The site on this DsrE/DsrF-like family protein from Halobacteria is crowded with aspartate and glutamate. Their carboxylates are well hydrated, so a binder that covers them has to compensate for the water it displaces, and it has little hydrophobic surface to draw on. The starting point is a 92-residue minibinder. All structures and binding outcomes here are computed, and none has been checked by experiment.

Target sequence: MTDAAILVLAGTESPADLGRVVNALQTTREFDEEGDDVELIFDGAGTQWVGKLEDEGHDYHALYDSVSHLVSACDYCVSAYDVDDSVAESAAERVDEYEGHPSVRSLVAEGAEVVTF

Starting binder: QRRSAADSRELRRAKRKAVRPLLRAGSVKKMSESEAARQPENDEGREFAEIFREVVREQAEASGNPDVPISGFSRAELVRQARKRYRRRHAQ

A model of the two together, with the target as the first chain:
């Protein structure tokens, strides 16, 4: 059973968006360090972050790398935002559970804490 | 795909749980010495852990140093290669 799912919905266009993603990464790491079963899901506009964070020159690459074994991305949204190539060259696992998307409903039904950024 | 949302979630969970102890092993040599350690609870996790070990061993061979810390490799790159290899074995 998954204890927590951290969903990144924030786009990439503003400093506020960067702040949301950094908080999501830190939250994911905190759950993982406590031994909780956590997944980090890049969804919607958030799928655009995967390629940016995979760049070793990004200020938050090291934080991303530390949780990269927990990362997945919405299959439909990867295509919708034209980030197929960058996600293919990343640690992220593409997820299609319901019409191309991760199934948030099934996470809730399983009792996972779903936290969105 | 016919796989239910619950099955998809369980598979991803098995993979991330399987690699957690390998990421904590400290070195490639210590990871190899732990191969007799308790196996993951299911076949998919066990398979993914073995693939991850293969990828790590290949990186260590390329470096020429079995004492290199696992943290000295890009975790994202190790995971990327392991996930890619897993998908290829299950696409056939």
């Amino acid at each position: 059973m998954t204890d927590a799912a951290i969903l990144v919905l924030a786009g990439t266009e503003s400093p506020a968006d960067l702040g949301r993603v950094v908080n999501a990464l830190q939250t994911t790491r905190e759950f993982d360090e406590e031994g909780d079963d956590v997944e980090l899901i890049f969804d919607g506009a958030g799928t655009q972050w995967v390629g940016k964070l995979e760049d070793e020159g990004h200020d938050y690459h090291a934080l991303y790398d530390s949780v990269s074994h927990l990362v997945s991305a919405c299959d439909y949204c990867v295509s919708a935002y034209d980030v197929d190539d960058s996600v293919a060259e990343s640690a992220a696992e593409r997820v299609d559970e319901y019409e191309g998307h991760p199934s948030v409903r099934s996470l809730v039904a399983e009792g996972a804490e779903v936290v969105t950024f | 795909q016919r796989r239910s949302a619950a099955d998809s979630r369980e598979l991803r969970r098995a993979k991330r749980k399987a690699v957690r102890p390998l990421l904590r092993a400290g070195s490639v040599k210590k990871m190899s010495e732990s191969e007799a350690a308790r196996q993951p609870e299911n076949d998919e996790g066990r398979e993914f852990a073995e693939i991850f070990r293969e990828v790590v061993r290949e990186q260590a061979e390329a470096s020429g140093n079995p004492d290199v810390p696992i943290s000295g490799f890009s975790r994202a790159e190790l995971v990327r290669q392991a996930r890619k290899r897993y998908r290829r074995r299950h696409a056939q």

The binder meets the target mainly through its first and fourth helices. On helix 1, Arg9, Arg12, Arg13, Lys15, Arg16 and Arg20 face target carboxylates, while Val19 and Leu23 rest against target His69. Binder Ser74, Arg75 and Ala76, at the entrance to helix 4, hydrogen-bond to target Asp65. Further along, binder Val79 also touches target His69, and binder Arg80 and Arg83 pair with target Glu89 and Glu93. Every mutation below is in the binder.

The variant with Arg9 to Tyr and Lys15 to Ala is predicted to be a much weaker hit than the starting design. Arg9 ordinarily forms a salt bridge with target Glu110, hydrogen-bonds to target Ser106 and lies against target Leu107, while Lys15 pairs with target Glu93. Neither replacement is charged, and the variant has no reliable modeled pose. Lost charge pairing is a plausible cause, though the two mutations cannot be separated.

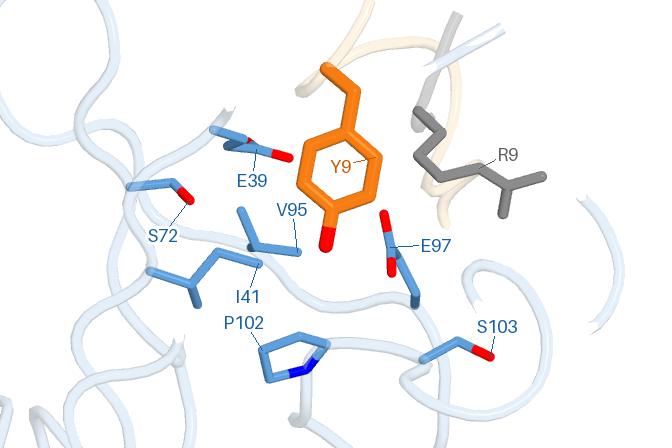
Arg9 to Tyr is overlaid on the earlier pose near target Glu39, Glu97 and Ser103, with the old side chain gray, the new one orange and target residues blue. Only one of the repeated predictions is pictured each time, with dashes for its possible hydrogen bonds; the text follows the consensus of the predictions, so the two can differ.

Arg12 to Lys with Arg20 to Val is expected to render the binder less potent at binding the target. Lys12 keeps the salt bridge to target Glu97 but loses the one to Glu39, perhaps because its amine spans less than a guanidinium group. Val20 only grazes target His69, whereas Arg20 pairs with target Asp32 and hydrogen-bonds to the target backbone at Gly35 and Asp36. Binder Arg9 switches from target Glu110 to Glu39, and binder Arg24 reaches the backbone of target Asp32, apparently without making up the difference.

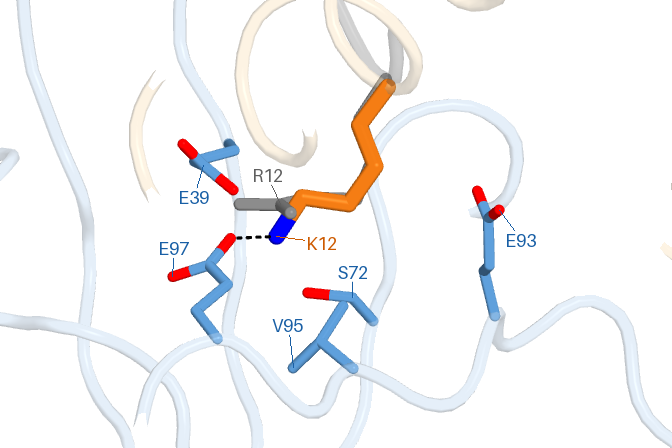
Arg12 to Lys is shown with target Glu39, Glu93, Val95 and Glu97.

After Arg13 to Ile, Ser74 to Glu and Val79 to Tyr, the binder is predicted to bind more loosely. Ile13 still touches target Met1 but cannot keep the salt bridge to target Asp37. In the loop, Glu74 trades serine's hydrogen bond to target Asp65 for one to target His61, bringing negative charge close to target Glu56 and Asp65. Tyr79 stays on target His69 but leaves Ala91, and binder Arg16 also loses its pairing with target Asp37. Less attraction and more repulsion may both contribute.

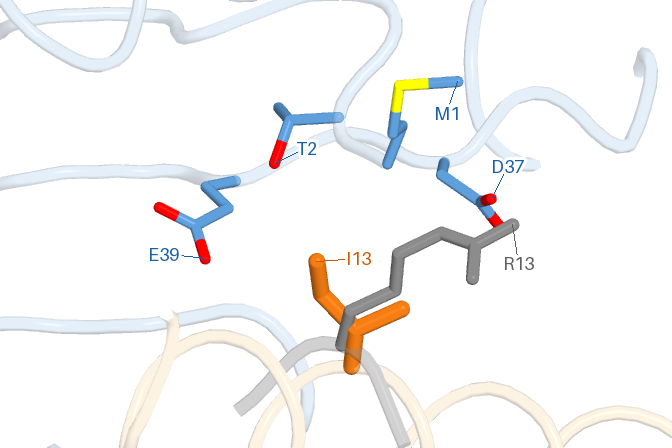
Arg13 to Ile is shown with target Met1, Thr2, Asp37 and Glu39.

The computed binding call for Ala5 to Leu with Ala76 to Glu is a loss. Leu5, early in helix 1, keeps alanine's contact with target Glu97 and adds Ser103. Glu76 preserves the backbone hydrogen bonds to target Asp65 and Ser68, but its carboxylate sits beside target Glu54. That repulsion may outweigh the added packing.

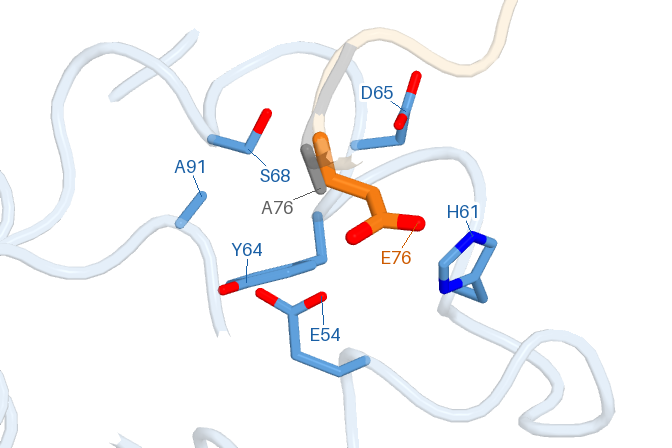
Ala76 to Glu is shown with target Glu54, Asp65 and Ser68.

In silico, Arg12 to Tyr with Arg13 to Val should lower affinity for the target. Tyr12 lies against target Ser72, Glu93 and Val95 and hydrogen-bonds to the backbone of target Leu70, while Val13 just brushes target Thr2. The original arginines' salt bridges to target Glu39, Glu97 and Asp37 are gone. Although binder Arg9 picks up target Glu39, the new contacts seem a poor exchange for that charge pairing.

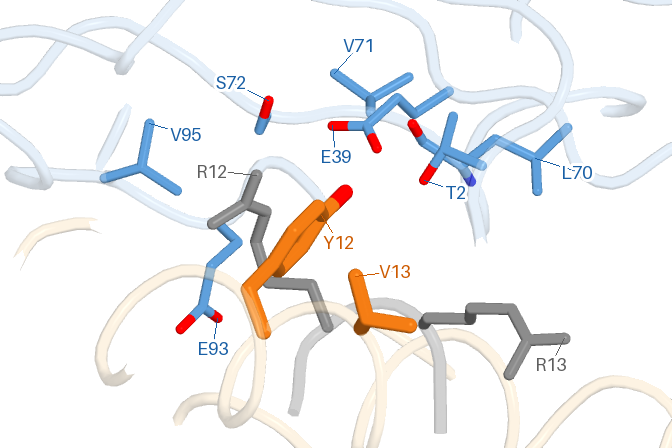
Arg12 to Tyr and Arg13 to Val are shown with target Thr2, Glu39, Leu70, Glu93 and Val95.

According to the structural model, Val19 to His with Val79 to Ala greatly decreases binding to the target. The valines approach target His69 from different helices, and Val79 also touches target Ala91. Histidine is larger and more polar than valine and alanine is smaller, so together they may spoil this small nonpolar patch. No dependable pose is available to confirm that reading.

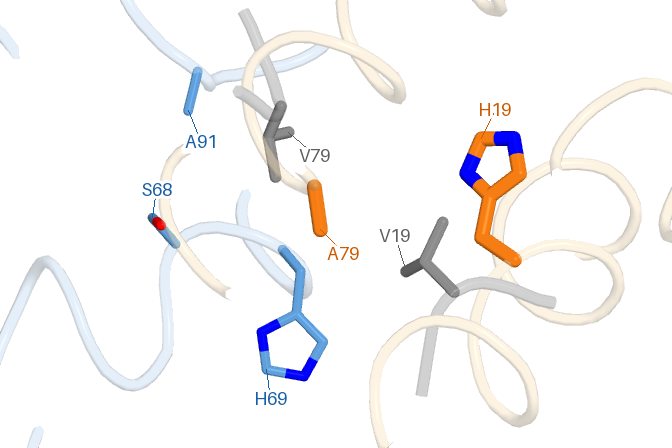
Val19 to His and Val79 to Ala are overlaid on the earlier pose beside target Ser68, His69 and Ala91.

The variant with Val19 to Ile, Arg20 to Tyr and Ser74 to Gly is a much weaker predicted hit than the best design so far, which is still the starting one. Ile19 no longer sits steadily on target His69. Tyr20 only skims target Asp32 and His69 in place of arginine's salt bridge and hydrogen bonds, and Gly74 lacks the hydroxyl that bonds to target Asp65. Binder Arg16 also lets go of target Glu39, so the damage may be spread over several places.

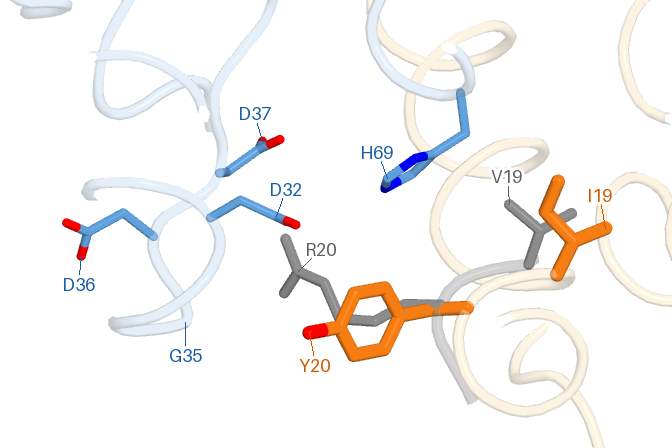
Arg20 to Tyr and Val19 to Ile are shown with target Asp32, Gly35, Asp36 and His69.

Lys17 to Leu with Pro21 to Ala is expected to render the binder more potent at binding the target. Neither original residue has a lasting target contact. Leu17 only brushes target Asp37 and Ala21 stays clear, while some contacts elsewhere lapse, including binder Arg12 against target Glu93. The contacts do not explain the gain. Both replacements suit a helix, and removing proline restores a backbone hydrogen-bond donor, so a steadier helix 1 is one possibility. Both mutations are carried forward.

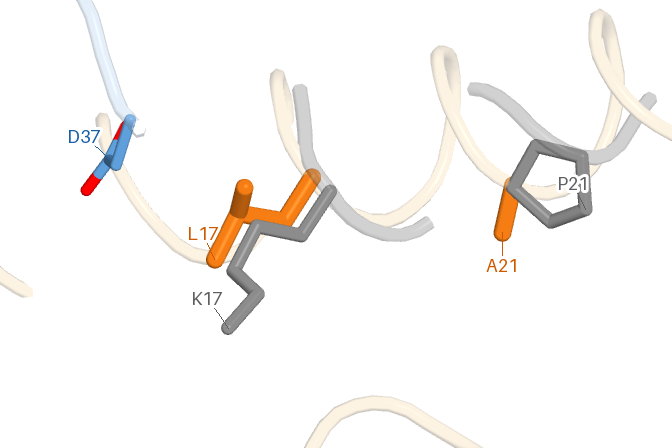
Lys17 to Leu and Pro21 to Ala are shown with target Asp37.

After Ala5 to Lys, Ala6 to Pro and Val79 to Ala, the modeled binder likely binds far more loosely than the best design so far. The pose shifts, and position 6 moves from a light touch on target Ser106 to lie against target Asp75, Arg94, Val95 and Asp96. Lys5 finds no stable partner where alanine grazed the surface, and binder Ser8 loses target Glu97. Ala79 gives up valine's contacts with target His69 and Ala91. A helix distorted by proline and a thinner nonpolar patch are both possible causes.

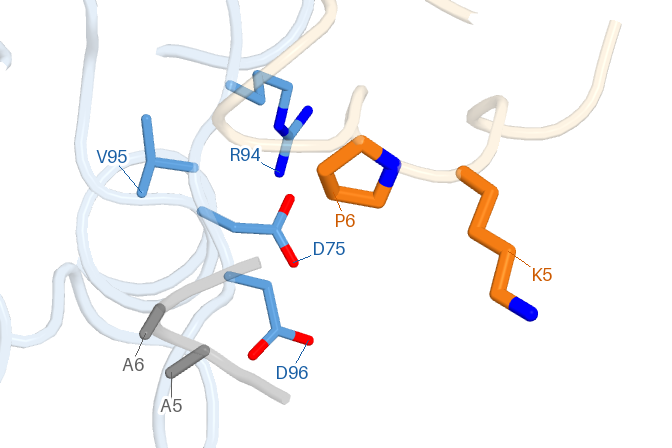
Ala6 to Pro and Ala5 to Lys are shown near target Asp75, Arg94, Val95 and Asp96, with the old binder overlaid on the new pose.

The computed binding call for Ala76 to Ser with Arg88 to Glu is no appreciable change. Ser76 retains the backbone hydrogen bonds to target Asp65 and Ser68, and its hydroxyl adds bonds to target Glu54 and Asp65. Position 88, late in helix 4, has no regular target contact in either form, but binder Lys84 loses a salt bridge to target Glu89. The effects may cancel or may each be small. Neither mutation is kept.

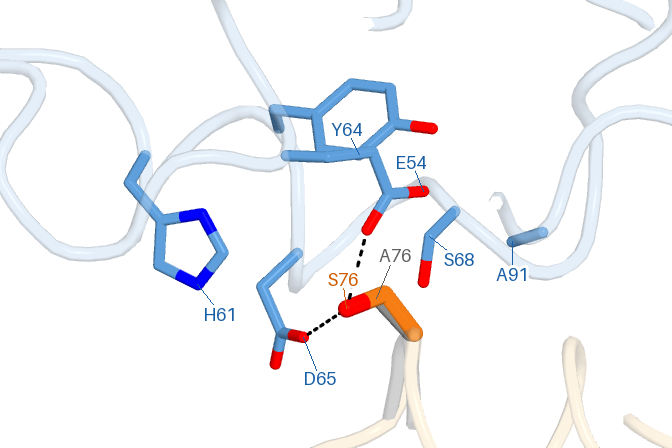
Ala76 to Ser is shown with target Glu54, Asp65 and Ser68.

In silico, Arg13 to Thr with Val19 to Asn should sharply lower affinity for the target. Threonine is short and neutral, a poor substitute for an arginine that lies on target Met1 and pairs with target Asp37. Asparagine puts a polar amide where valine meets target His69. The variant cannot be placed with confidence, so these explanations rest on the earlier contacts.

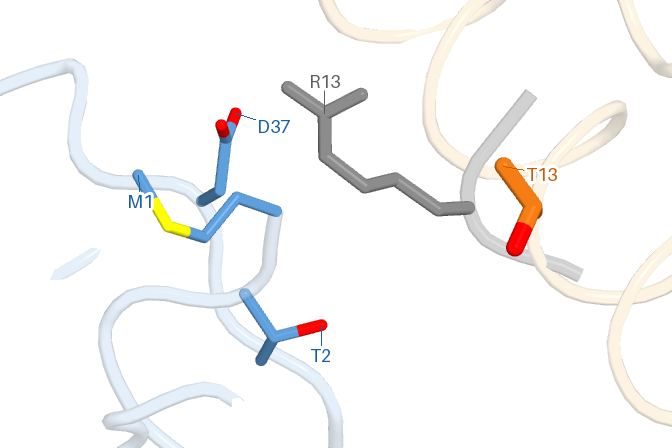
Arg13 to Thr is shown with target Met1, Thr2 and Asp37.

According to the structural model, the combination of Arg24 to Glu, Lys30 to Ala and His90 to Asn increases binding to the target. These positions lie in helices 1, 2 and 4, and none holds a target contact before or after, so the interface offers no explanation. An effect on the binder's own fold is conceivable. The gain comes despite a lower net positive charge, which suggests that the placement of charge matters more than its total. All three mutations are carried forward.

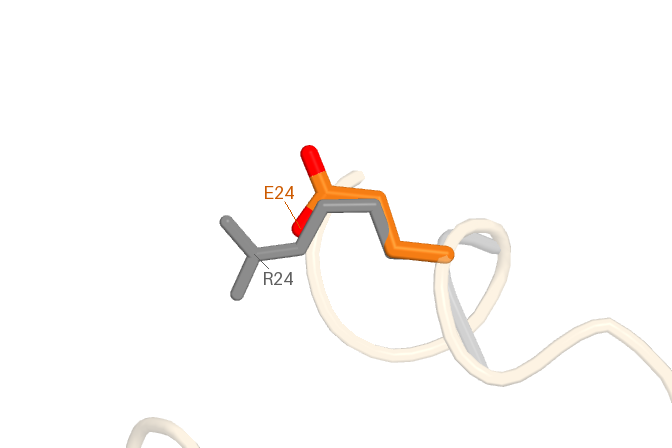
Arg24 to Glu is shown, with no target residue near enough to draw.

The variant with Arg53 to Val, Glu54 to Ser and Ser63 to Val is predicted to be a hit comparable to the best design so far. All three positions are in the binder's helix 3, and neither the old nor the new side chains engage the target, which fits the outcome. The mutations are not kept.

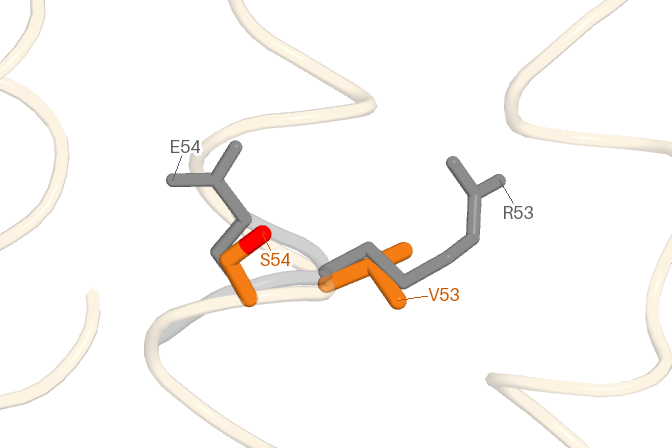
Binder Arg53 to Val and Glu54 to Ser are shown, with no target residue near enough to draw.

Together, Arg13 to Pro, Arg16 to Asn and Arg87 to Leu are expected to render the binder far less potent at binding the target. In the best design so far, Arg13 and Arg16 share target Asp37. Arg16 also pairs with target Glu39, hydrogen-bonds to target Thr2 and lies on target Leu70, while Arg87 bonds to the backbone of target Ala88. No trustworthy pose emerges, plausibly because these charges are removed and a proline interrupts helix 1.

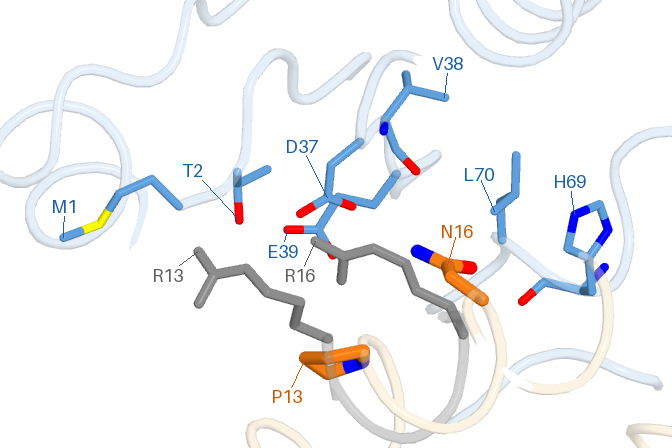
Arg16 to Asn and Arg13 to Pro are overlaid on the earlier pose near target Met1, Asp37, Glu39 and Leu70.

After Ser8 to Glu and Ala76 to Ser, the binder is predicted to bind more loosely. Ser8 hydrogen-bonds to target Glu97, whereas Glu8 has no lasting contact, as might be expected of one carboxylate facing another. Ser76 keeps the backbone bonds and adds a hydrogen bond to target Glu54, while binder Arg87 loses target Ala88. The earlier neutral variant containing Ser76 casts suspicion on Glu8, though neither mutation is tested alone.

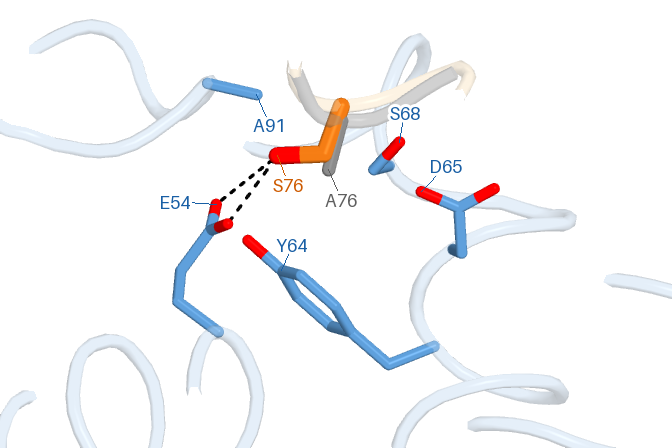
Ala76 to Ser is shown with target Glu54, Tyr64, Asp65 and Ser68.

The computed binding call for Asn65 to Asp with Ala76 to Ser is essentially no change. Binder position 65 is in a loop and makes no persistent target contact with either side chain. Ser76 again adds hydrogen bonds to target Glu54 and Asp65 alongside the existing backbone bonds. Such bonds may do little more than repay the cost of displacing water. Neither mutation is kept.

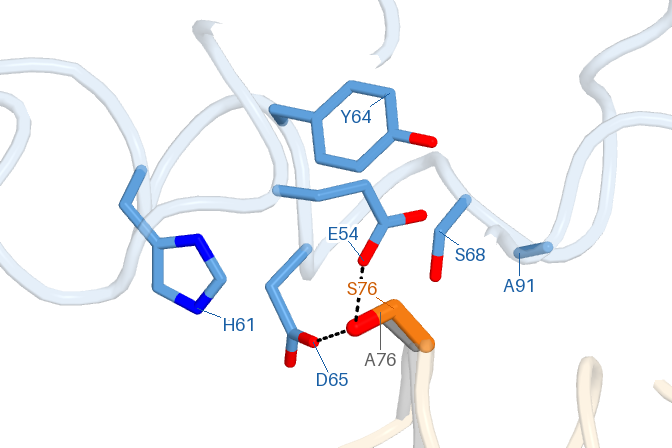
Ala76 to Ser is shown with target Glu54, His61, Asp65 and Ser68.

In silico, the combination of Arg9 to Glu, Arg75 to Leu and Arg83 to Met should greatly lower affinity for the target. Glu9 reverses the charge facing target Glu110. Leu75 cannot make arginine's side-chain hydrogen bonds to target His69 and the backbone of target Ser66. Met83 can replace neither the salt bridge to target Glu93 nor the bond to the backbone of target Ala91. Both contact helices probably suffer, but the variant yields no reliable pose to inspect.

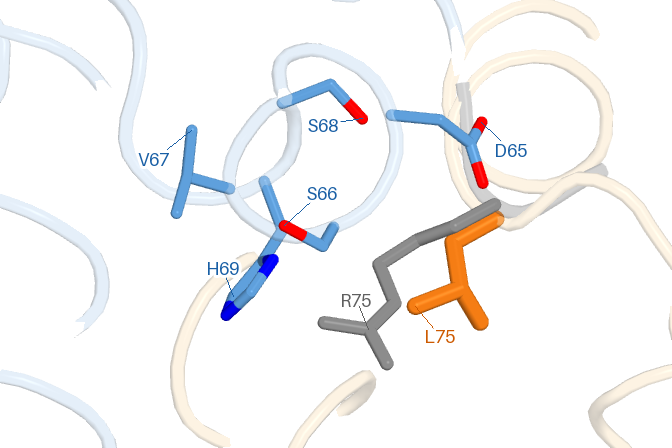
Arg75 to Leu is shown with target Asp65, Ser66 and His69.

The best design overall carries Lys17 to Leu, Pro21 to Ala, Arg24 to Glu, Lys30 to Ala and His90 to Asn. It is predicted to bind better than the starting design, and its interface is modeled with confidence.

Final binder: QRRSAADSRELRRAKRLAVRALLEAGSVKAMSESEAARQPENDEGREFAEIFREVVREQAEASGNPDVPISGFSRAELVRQARKRYRRRNAQ

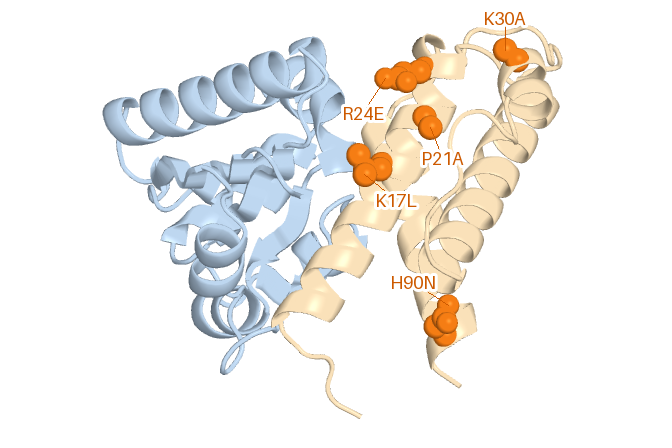
The final complex is shown with the target pale blue, the binder pale orange and the side chains that differ from the start as orange spheres.

The predictions favor long, positively charged side chains placed directly opposite the target's carboxylates. On binder helix 1, that means Arg9 for target Glu110, Arg12 for target Glu39 and Glu97, Arg13 and Arg16 around target Asp37, Lys15 for target Glu93, and Arg20 for target Asp32. On helix 4, Arg75 bonds to target Asp65, Ser66 and His69, and Arg83 pairs with target Glu93. Binder Arg80 and Lys84 pair with target Glu89, though no variant tests them. The predictions also favor compact nonpolar side chains at binder positions 19 and 79 against target His69, serines at binder positions 8 and 74 for target Glu97 and Asp65, and alanine or serine at binder position 76. Because every variant combines mutations, these preferences are inferences about individual positions.

The changes to avoid are neutralizing the paired basic residues, adding carboxylates at binder positions 8, 9, 74 or 76, altering the size or polarity of the two interface valines, and putting proline into helix 1. The predicted gains come from sets of mutations outside the main contacts, one of which removes a helical proline, that leave the salt bridges and the patch around target His69 in place.